Mutating a minibinder against a Sulfurospirillum nickel transporter

The surface this binder covers consists of the target's hydrophobic N-terminal helix, a loop carrying both aromatic and charged side chains, and the neighbouring strands. The target is a nickel transporter from an unclassified Sulfurospirillum, possibly just one domain of it. All structures and binding effects here are inferred by computation, not observed.

Target sequence: MKSKLLVSALFLGLATQIFAHQLWLERDGMVIKEYFGHFPNFKEKEDGKRLKAIKGDVLSPKEAYVSTQRADEYVKVQINSKGDVGLTEEMSPRKGKFVDFVVRTIFLAREGRGESKNLLALDLVPQSPNSNTFTILLDGKPLPKTKVHVIAPNTWSKSFSSDEAGVVSIKTPWSGDYVVQVDYTDKTKGEAQGKAYEQTNYVMTLHFKVD

Starting binder, 76 residues: ETMAEEMVKAFGFKSIEEMIAFLKKQAREYARLAKEEGDEDAKKLLKPVRYMIKQLEEGGDLDFDPMDLLIHLNSL

The two are predicted to dock like this:
């Protein structure tokens, strides 16, 4: 009885985990390509509606920001730094599709794990340059017992959890591009862009290459 | 590719039509559990499943972010 319900709820949960929108970055020299979709193959296009909501103008550190341009499958952000960078995209509060309350979503994306520096409101900060060990921070505070999801270059994926200090270690057994996602739901009511909301959903990714 | 087409591939369906058939089978079982056994979780799961079926049949894609499925599941 419950096993049939569990299988169906698992399908909806997996669909969310695999296909819910992410923001992620890929560096090409002094250009950051900002994608909206689901790493690695699902990319929203400029002639659609959803990529147009991605602005590419809230860069951390802000001193690294030069300019934003539009491309077909990404927002092109010109930067003046070789260090790690992050982009933040705050969506307008909206009523959830299947619930009777207002939510806002904040997408965040970090490119690189070369610096032990907090760049984003929700962040994965490496303990040392290019470490597979990170501290998960929300507004500068460690997030204990929080799950991260790793997507490997060959689409293998695995979840890991942070400890009581907010520290998580991941595995990167293949060379190539990795995306690590952390989600957090903050049920604190608030106001943004003139609209009240009852919770904030954070969706953060970290992209890096393993040689 | 559309999100629906990516789901078809990821879950091993042959087509969007086969994925719709799967969802309809799930909706029938949820409806049976809700009516015959009083299963409140099954009753609540019908809403997003039926909406997905309607969207796929009418437009061949989904018009919402799957994050809304998670928001709904977490609200149960």
């Amino acid at each position: 009885m419950k096993s049939k319900l569990l299988v169906s709820a698992l399908f909806l949960g997996l669909a969310t985990q695999i296909f819910a929108h992410q923001l992620w970055l890929e560096r090409d020299g002094m250009v950051i390509k900002e994608y909206f979709g689901h790493f690695p193959n699902f990319k929203e296009k400029e002639d659609g509606k959803r990529l147009k909501a991605i602005k590419g103008d809230v860069l951390s550190p802000k001193e690294a920001y030069v300019s934003t341009q539009r491309a077909d499958e990404y927002v092109k952000v010109q930067i003046n730094s070789k260090g790690d960078v992050g982009l933040t995209e705050e969506m307008s509060p909206r009523k959830g599709k299947f619930v009777d309350f207002v939510v806002r979503t904040i997408f965040l994306a970090r490119e690189g794990r070369g610096e032990s520096k907090n760049l984003l409101a929700l962040d994965l900060v490496p303990q040392s340059p290019n470490s597979n060990t990170f501290t998960i921070l929300l507004d500068g505070k460690p997030l204990p017992k929080t799950k991260v999801h790793v997507i490997a270059p060959n689409t293998w994926s695995k979840s890991f959890s942070s400890d009581e200090a907010g520290v998580v270690s991941i595995k990167t057994p293949w060379s190539g591009d990795y995306v690590v996602q952390v989600d957090y739901t903050d049920k604190t009511k608030g106001e943004a862009q003139g609209k009240a909301y009852e919770q904030t959903n954070y969706v953060m990714t970290l992209h890096f290459k393993v040689d | 590719e559309t999100m629906a087409e990516e789901m078809v591939k990821a879950f091993g369906f042959k087509s969007i039509e086969e994925m719709i058939a799967f969802l309809k089978k799930q909706a029938r079982e949820y409806a049976r559990l809700a009516k015959e056994e009083g299963d409140e979780d099954a009753k609540k799961l019908l809403k997003p499943v039926r909406y997905m079926i309607k969207q796929l049949e009418e437009g061949g894609d989904l018009d919402f972010d799957p994050m809304d499925l998670l928001i709904h599941l977490n609200s149960l």

The binder has four helices. The first two lie against the target's helix, the third reaches the target's Phe98 loop, and the fourth touches both. Each step mutates the incumbent, the best binder so far, and is judged against it. The mutations come in groups, so their individual effects can only be inferred.

Step 1. Tyr30 to Phe, Ile71 to Lys and Leu73 to Ile. Tyr30 packs on the target's Leu5 and hydrogen-bonds to Ser8; Ile71 sits against the target's Val99, Phe101 and Val103, and Leu73 against Leu12. The predicted effect on binding is strongly negative. No reliable pose emerges, but putting a charge into a greasy patch and removing a bonding hydroxyl are both plausible costs. The starting design stays.

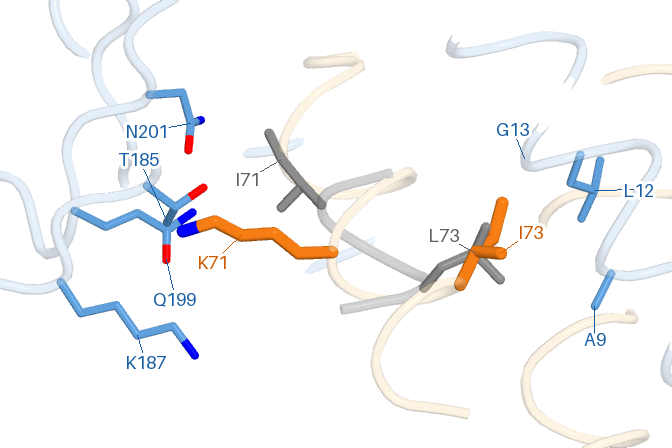
Ile71 to Lys and Leu73 to Ile, overlaid on the earlier pose near the target's Leu12, Thr185 and Asn201, with old side chains gray, new ones orange and target residues blue. These views use one predicted model apiece and draw its polar contacts as dashes; the text follows the consensus of the predictions, so the two can differ.

Step 2. Asp39 to Ala and Phe64 to Ile, both in loops. Asp39 only grazes the target's Leu5, while Phe64 packs on the target's Phe98. In this variant, the modelled hold on the target is much weaker. The binder cannot be placed with confidence; loss of the ring-to-ring contact is one possible cause.

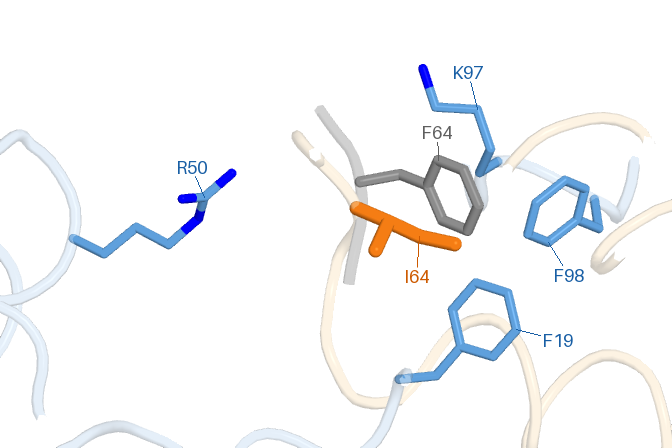
Phe64 to Ile, with the target's Phe19, Arg50, Lys97 and Phe98.

Step 3. The change is Tyr30 to His with Asp39 to Phe, at the positions facing the target's Leu5 and Ser8. The expected hold is far looser. Again there is no trustworthy pose. Histidine is shorter and more polar than tyrosine and may not reproduce its packing and hydrogen bond, though losing Asp39 could also matter.

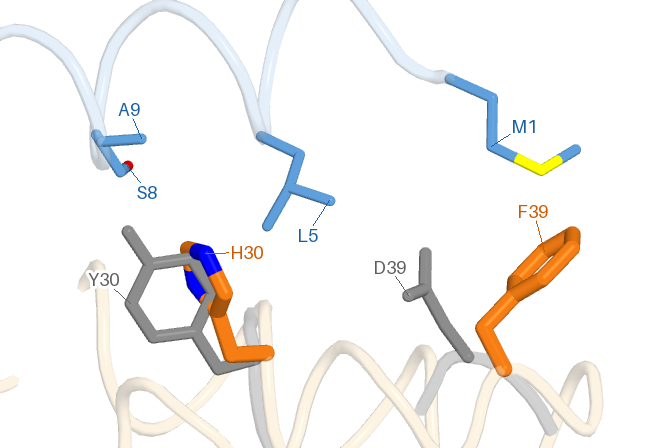
Tyr30 to His and Asp39 to Phe, overlaid on the earlier pose by the target's Leu5 and Ser8.

Step 4. Met67 to Asn and His72 to Val, both in helix 4. Met67 brushes the target's Thr16, Ala20 and Val203; His72 packs on the target's Phe98 and hydrogen-bonds to its backbone. The computed effect on binding is positive, and this becomes the incumbent. Asn67 packs on the target's Ala20 and His21 and bonds to the His21 backbone, as the binder's Asp65 no longer does. Val72 keeps the Phe98 packing without the hydrogen bond. The binder's Lys47 and Asp65 gain salt bridges to the target's Asp100 and Arg94, respectively. A short amide probably suits the exposed backbone better than methionine does.

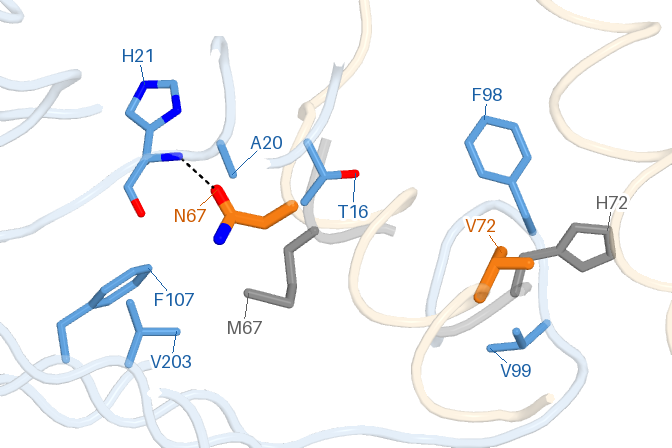
Met67 to Asn and His72 to Val, with the target's Ala20, His21 and Phe98.

Step 5. Lys47 to Arg and Asp68 to Ser. Lys47, in helix 3, touches the target's Phe98 and pairs with Asp100. Asp68 pairs with the target's Arg94, bonds to the Lys97 backbone and packs on Lys97 and Phe98. In this variant, the predicted hold is much weaker. The pose shifts. Arg47 keeps lysine's contacts, though close to the target's like-charged Lys95, whereas Ser68 retains only the Phe98 packing. The missing carboxylate is the likelier cause.

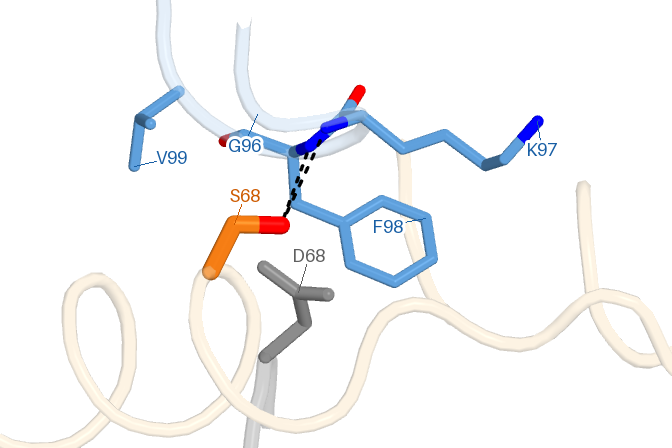
Asp68 to Ser beside the target's Lys97 and Phe98, with the old binder overlaid on the new pose.

Step 6. Here the change is Pro48 to Val, against the target's Phe98, and Ile71 to Val, against its Val99, Phe101 and Val103. The modelled hold is looser. Both valines keep those partners, and Val48 adds the target's Leu12, so the contacts do not explain the loss. Valine may simply fill the space at 71 less well.

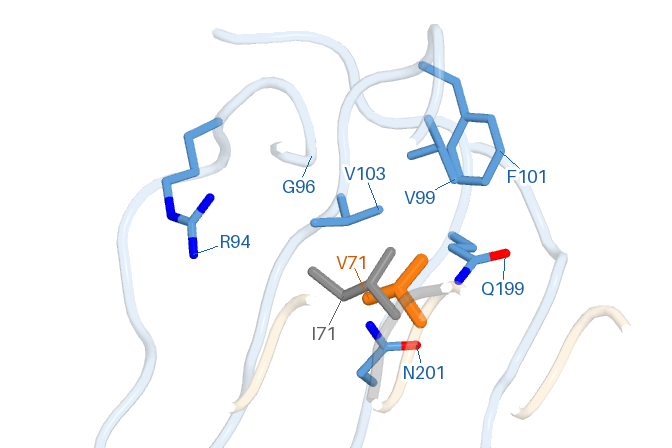
Ile71 to Val, with the target's Val99, Phe101 and Val103.

Step 7. Leu69 to Val and Asn74 to Asp. Leu69 packs on the target's Phe98, and Asn74 hydrogen-bonds to the target's Thr185. The effect on predicted binding is strongly negative. Both contacts survive, but the binder's Met7 leaves the target's Phe11 and its Lys47 loses the bridge to Asp100. A smaller hydrophobe or a new charge may unsettle the seating of helix 4.

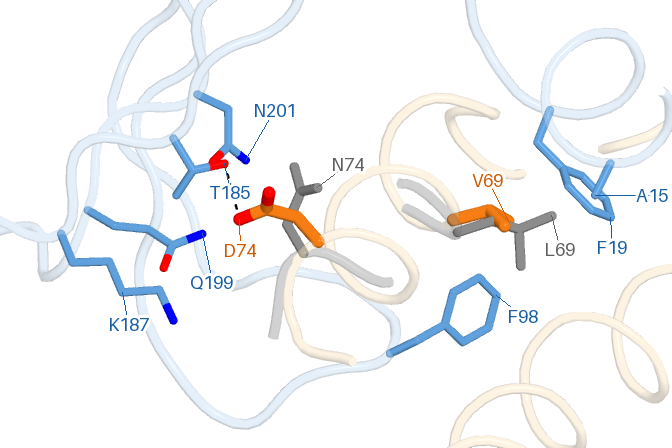
Leu69 to Val and Asn74 to Asp, with the target's Phe98, Thr185 and Lys187.

Step 8. Lys47 to Arg, Pro66 to Phe and Leu69 to Ile. Lys47 meets the target's Phe98 and Asp100, Pro66 its Phe19, and Leu69 its Phe98. In this variant, the computed hold is stronger, and it takes over as incumbent. Phe66 spreads across the target's Ala15, Thr16, Phe19 and Ala20, and Ile69 spans Leu12 and Phe98. Arg47 keeps its salt bridge and adds the target's Val99 and Phe98 backbone, despite Lys95 nearby. The binder's Asp65 gives up its bridge to the target's Arg94. Broader hydrophobic packing is a likely source of the gain, especially as Arg47 was also present in the step 5 loss.

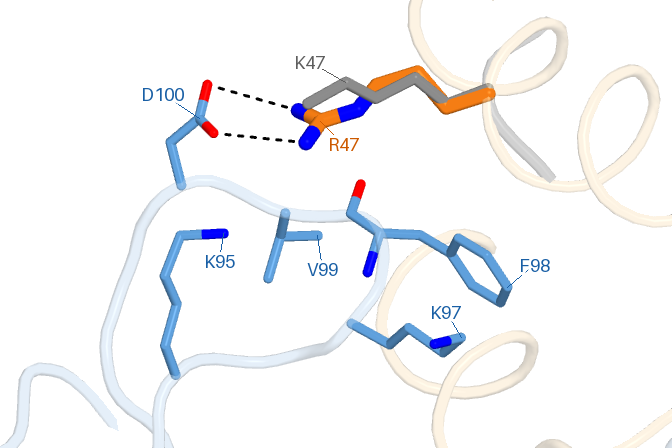
Lys47 to Arg, with the target's Lys95, Phe98, Val99 and Asp100.

Step 9. The change is Asp65 to Asn and Phe66 to Trp. Asp65 rests on the target's His21, and Phe66 on its Ala15, Thr16, Phe19 and Ala20. The expected hold is far looser. Asn65 moves to the target's Lys97, and Trp66 loses Ala15 and Thr16. The indole may be too large to lie as closely along the helix.

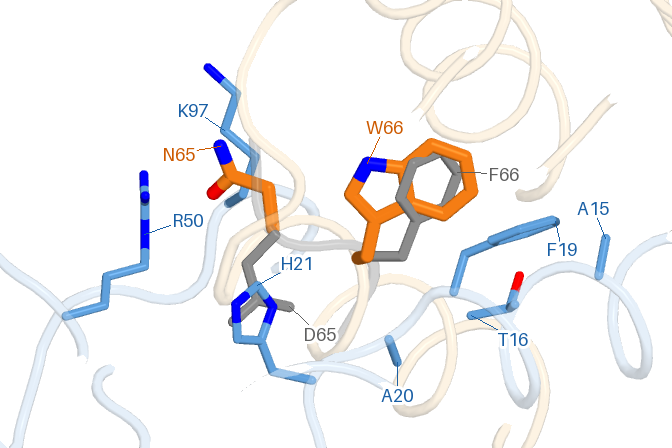
Phe66 to Trp and Asp65 to Asn, with the target's Phe19, Ala20, His21 and Lys97.

Step 10. Asp63 to Glu, Phe64 to Trp and Asn67 to Ala. Asp63 skims the target's Arg50, Phe64 packs on its Lys97 and Phe98, and Asn67 bonds to its His21 backbone. The modelled effect on binding is strongly negative. Glu63 reaches the target's His21 and Phe42, Trp64 moves to Phe36 and Arg50, and Ala67 makes no stable contact. The new packing apparently does not repay the lost loop contacts and hydrogen bond.

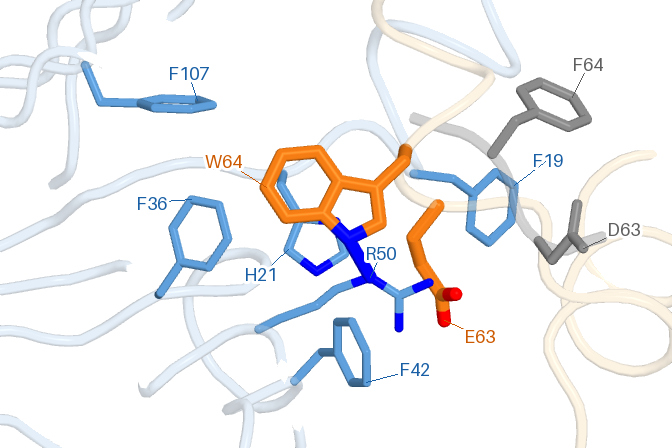
Phe64 to Trp and Asp63 to Glu near the target's His21, Phe36, Phe42 and Arg50, with the old binder overlaid on the new pose.

Step 11. Phe66 to Tyr, on the target's helix between Ala15 and Ala20, and Val72 to Arg, against the target's Phe98. In this variant, the predicted hold is much weaker. Arg72 bonds to the Phe98 backbone, but Tyr66 keeps only Phe19. The pose shifts, taking the binder's Tyr30 and Leu45 off the target's Leu5. As with tryptophan, a larger and more polar ring at 66 seems to fit poorly.

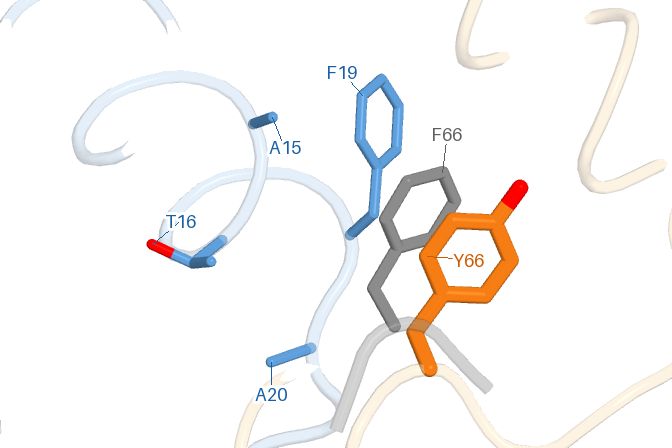
Phe66 to Tyr, with the target's Ala15, Thr16, Phe19 and Ala20.

Step 12. This time the change is Met7 to Phe and Arg47 to Glu. Met7, in helix 1, packs on the target's Phe11 and Phe19; Arg47 contacts its Phe98, Val99 and Asp100. The computed hold is far looser. Glu47 keeps only Phe98, Phe7 trades Phe11 for the target's Phe42, and the pose shifts. Charge reversal removes the salt bridge to Asp100, and the rigid ring probably displaces helix 1.

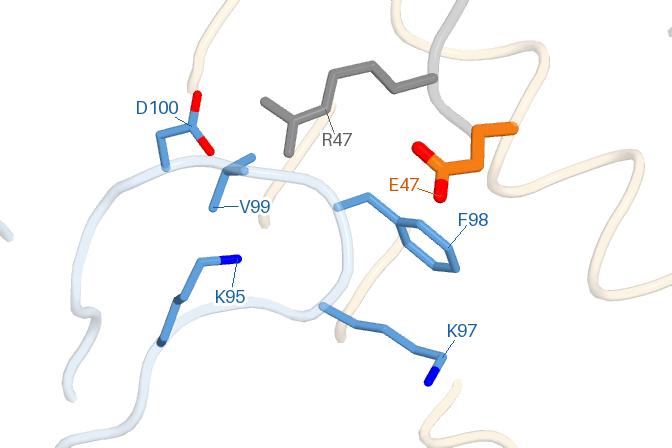
Arg47 to Glu, with the target's Lys95, Phe98 and Asp100.

Step 13. Leu70 to Lys and Leu73 to Pro. These leucines pack on the target's Thr16 and Leu12, respectively. The expected effect on binding is strongly negative. Lys70 keeps Thr16 and gains a salt bridge to the target's Asp183, while Pro73 has no lasting contact. Proline, lacking the amide hydrogen a helix needs, is the more probable cause.

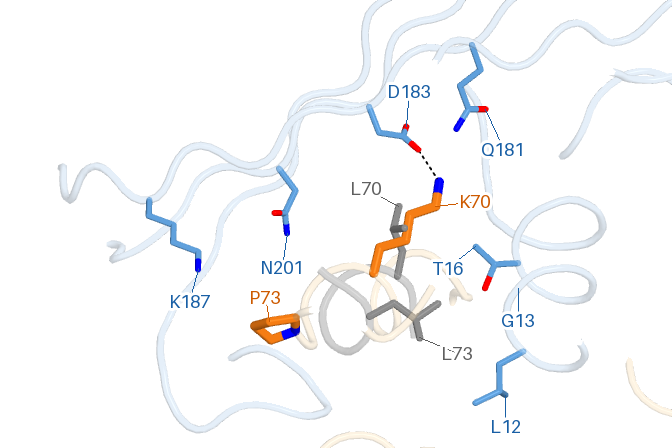
Leu70 to Lys and Leu73 to Pro, with the target's Leu12, Thr16 and Asp183.

Step 14. Asp63 to Asn, just within reach of the target's Arg50, and Asn74 to Glu, at the hydrogen bond to its Thr185. In this variant, the modelled hold is much weaker. Glu74 keeps that bond and Asn63 gains the target's His21 and Phe42, but the binder's Met7 and Phe13 leave the target's Phe11. The local contacts offer no clear reason, although this is another loss with an acid at 74.

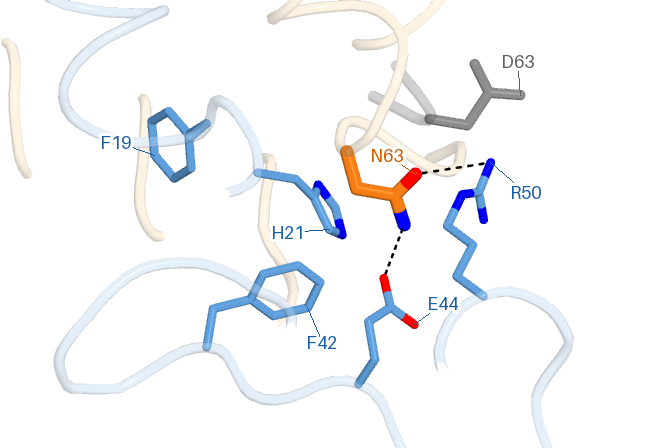
Asp63 to Asn near the target's His21, Phe42 and Arg50, with the old binder overlaid on the new pose.

Step 15. The change is Phe64 to Tyr, Leu70 to Ile and Leu76 to Ile. Phe64 lies on the target's Lys97 and Phe98, Leu70 on its Thr16, and Leu76 has no regular partner. The predicted hold is far looser. Ile70 keeps Thr16 and Ile76 touches the target's Met1, while Tyr64 moves to His21, Phe36, Met91 and Phe107. As in step 10, leaving the Phe98 loop may cost more than the new site returns.

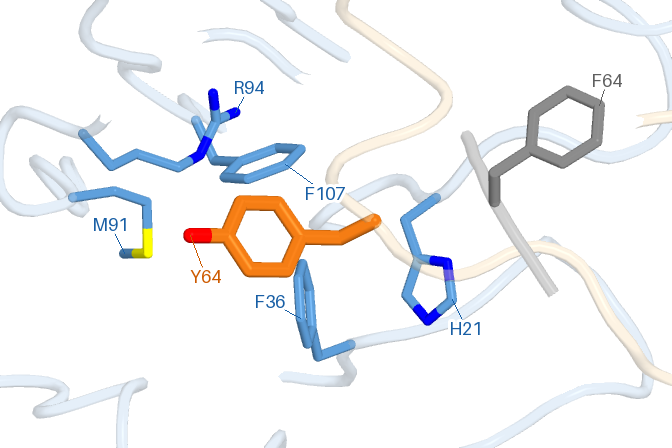
Phe64 to Tyr among the target's His21, Phe36, Met91 and Phe107, with the old binder overlaid on the new pose.

Step 16. Asp63 to Ser and Asp68 to Asn. Asp63 lightly touches the target's Arg50; Asp68 pairs with its Arg94 and contacts Lys97 and Phe98. The computed effect on binding is strongly negative. Ser63 makes a backbone hydrogen bond to the target's His21, and the binder's Phe64 leaves Lys97 and Phe98. Asn68 keeps everything except the salt bridge, which suggests, together with step 5, that the charge itself matters.

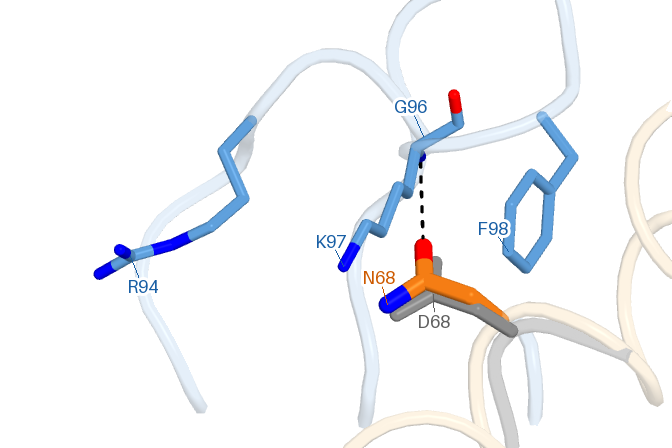
Asp68 to Asn, with the target's Arg94, Lys97 and Phe98.

Step 17. Asn67 to Leu and Asn74 to Asp. These asparagines hydrogen-bond to the target's His21 backbone and Thr185, respectively. In this variant, the expected hold is much weaker. Asp74 keeps its bond, while Leu67 packs on the target's Thr105 and, like methionine and alanine, makes no bond to His21. That loss, the acid at 74, or both could be responsible.

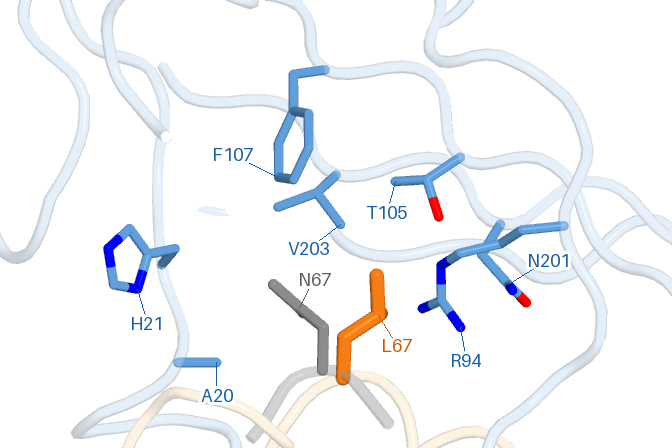
Asn67 to Leu, with the target's Ala20, His21 and Thr105.

Step 18. The change is Leu62 to Phe and Leu70 to Arg. Leu62, in a loop, has no consistent target contact, and Leu70 packs on the target's Thr16. The modelled hold is tighter, and the variant becomes the incumbent. Arg70 keeps Thr16 while packing on and pairing with the target's Asp183, and the binder's Asp63 gains a backbone hydrogen bond to the target's Arg50. The salt bridge probably helps; lysine made it too in step 13, where the proline may have masked any benefit. Phe62 stays off the target but could act through the loop's shape.

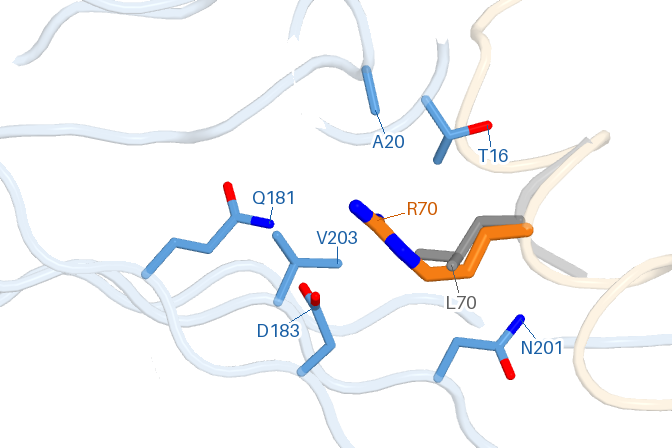
Leu70 to Arg, with the target's Thr16, Gln181 and Asp183.

The best design overall is that of step 18, with a confidently modelled interface and far better predicted binding than the start. It carries Lys47 to Arg, Leu62 to Phe, Pro66 to Phe, Met67 to Asn, Leu69 to Ile, Leu70 to Arg and His72 to Val.

Final binder: ETMAEEMVKAFGFKSIEEMIAFLKKQAREYARLAKEEGDEDAKKLLRPVRYMIKQLEEGGDFDFDFNDIRIVLNSL

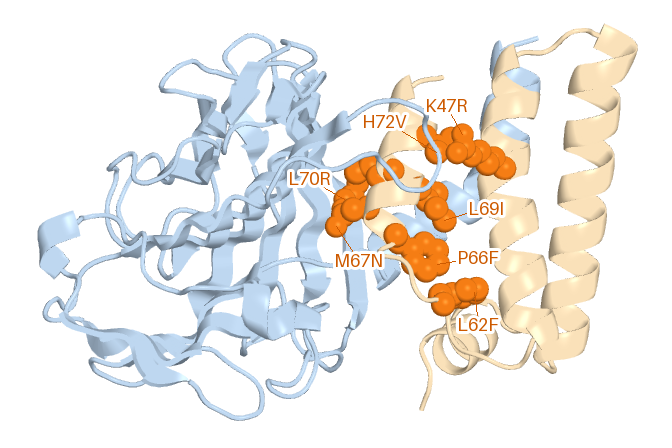
The final complex, with the target pale blue, the binder pale orange and side chains that differ from the start as orange spheres.

For this target, the predictions favor a binder that covers both the hydrophobic helix and the Phe98 loop. On the helix, that means the binder's Met7, Tyr30, Phe66 and Leu73 against the target's Phe11, Ser8, Phe19 and Leu12, respectively. Around the target's Phe98 it means Phe64, Ile69 and Val72, with Ile71 on the adjoining hydrophobic patch. The favored polar residues have specific partners on the target: a base at 47 for Asp100, an acid at 68 for Arg94, arginine at 70 for Asp183, and neutral amides at 67 and 74 for the His21 backbone and Thr185.

The predictions weigh against rings larger than phenylalanine at 64 or 66, lysine at 71, proline at 73, an acid at 47 or 74, and a neutral side chain at 68. Since no mutation was tried alone, these preferences are firmest where different variants agree, as at 64, 66, 68 and 74.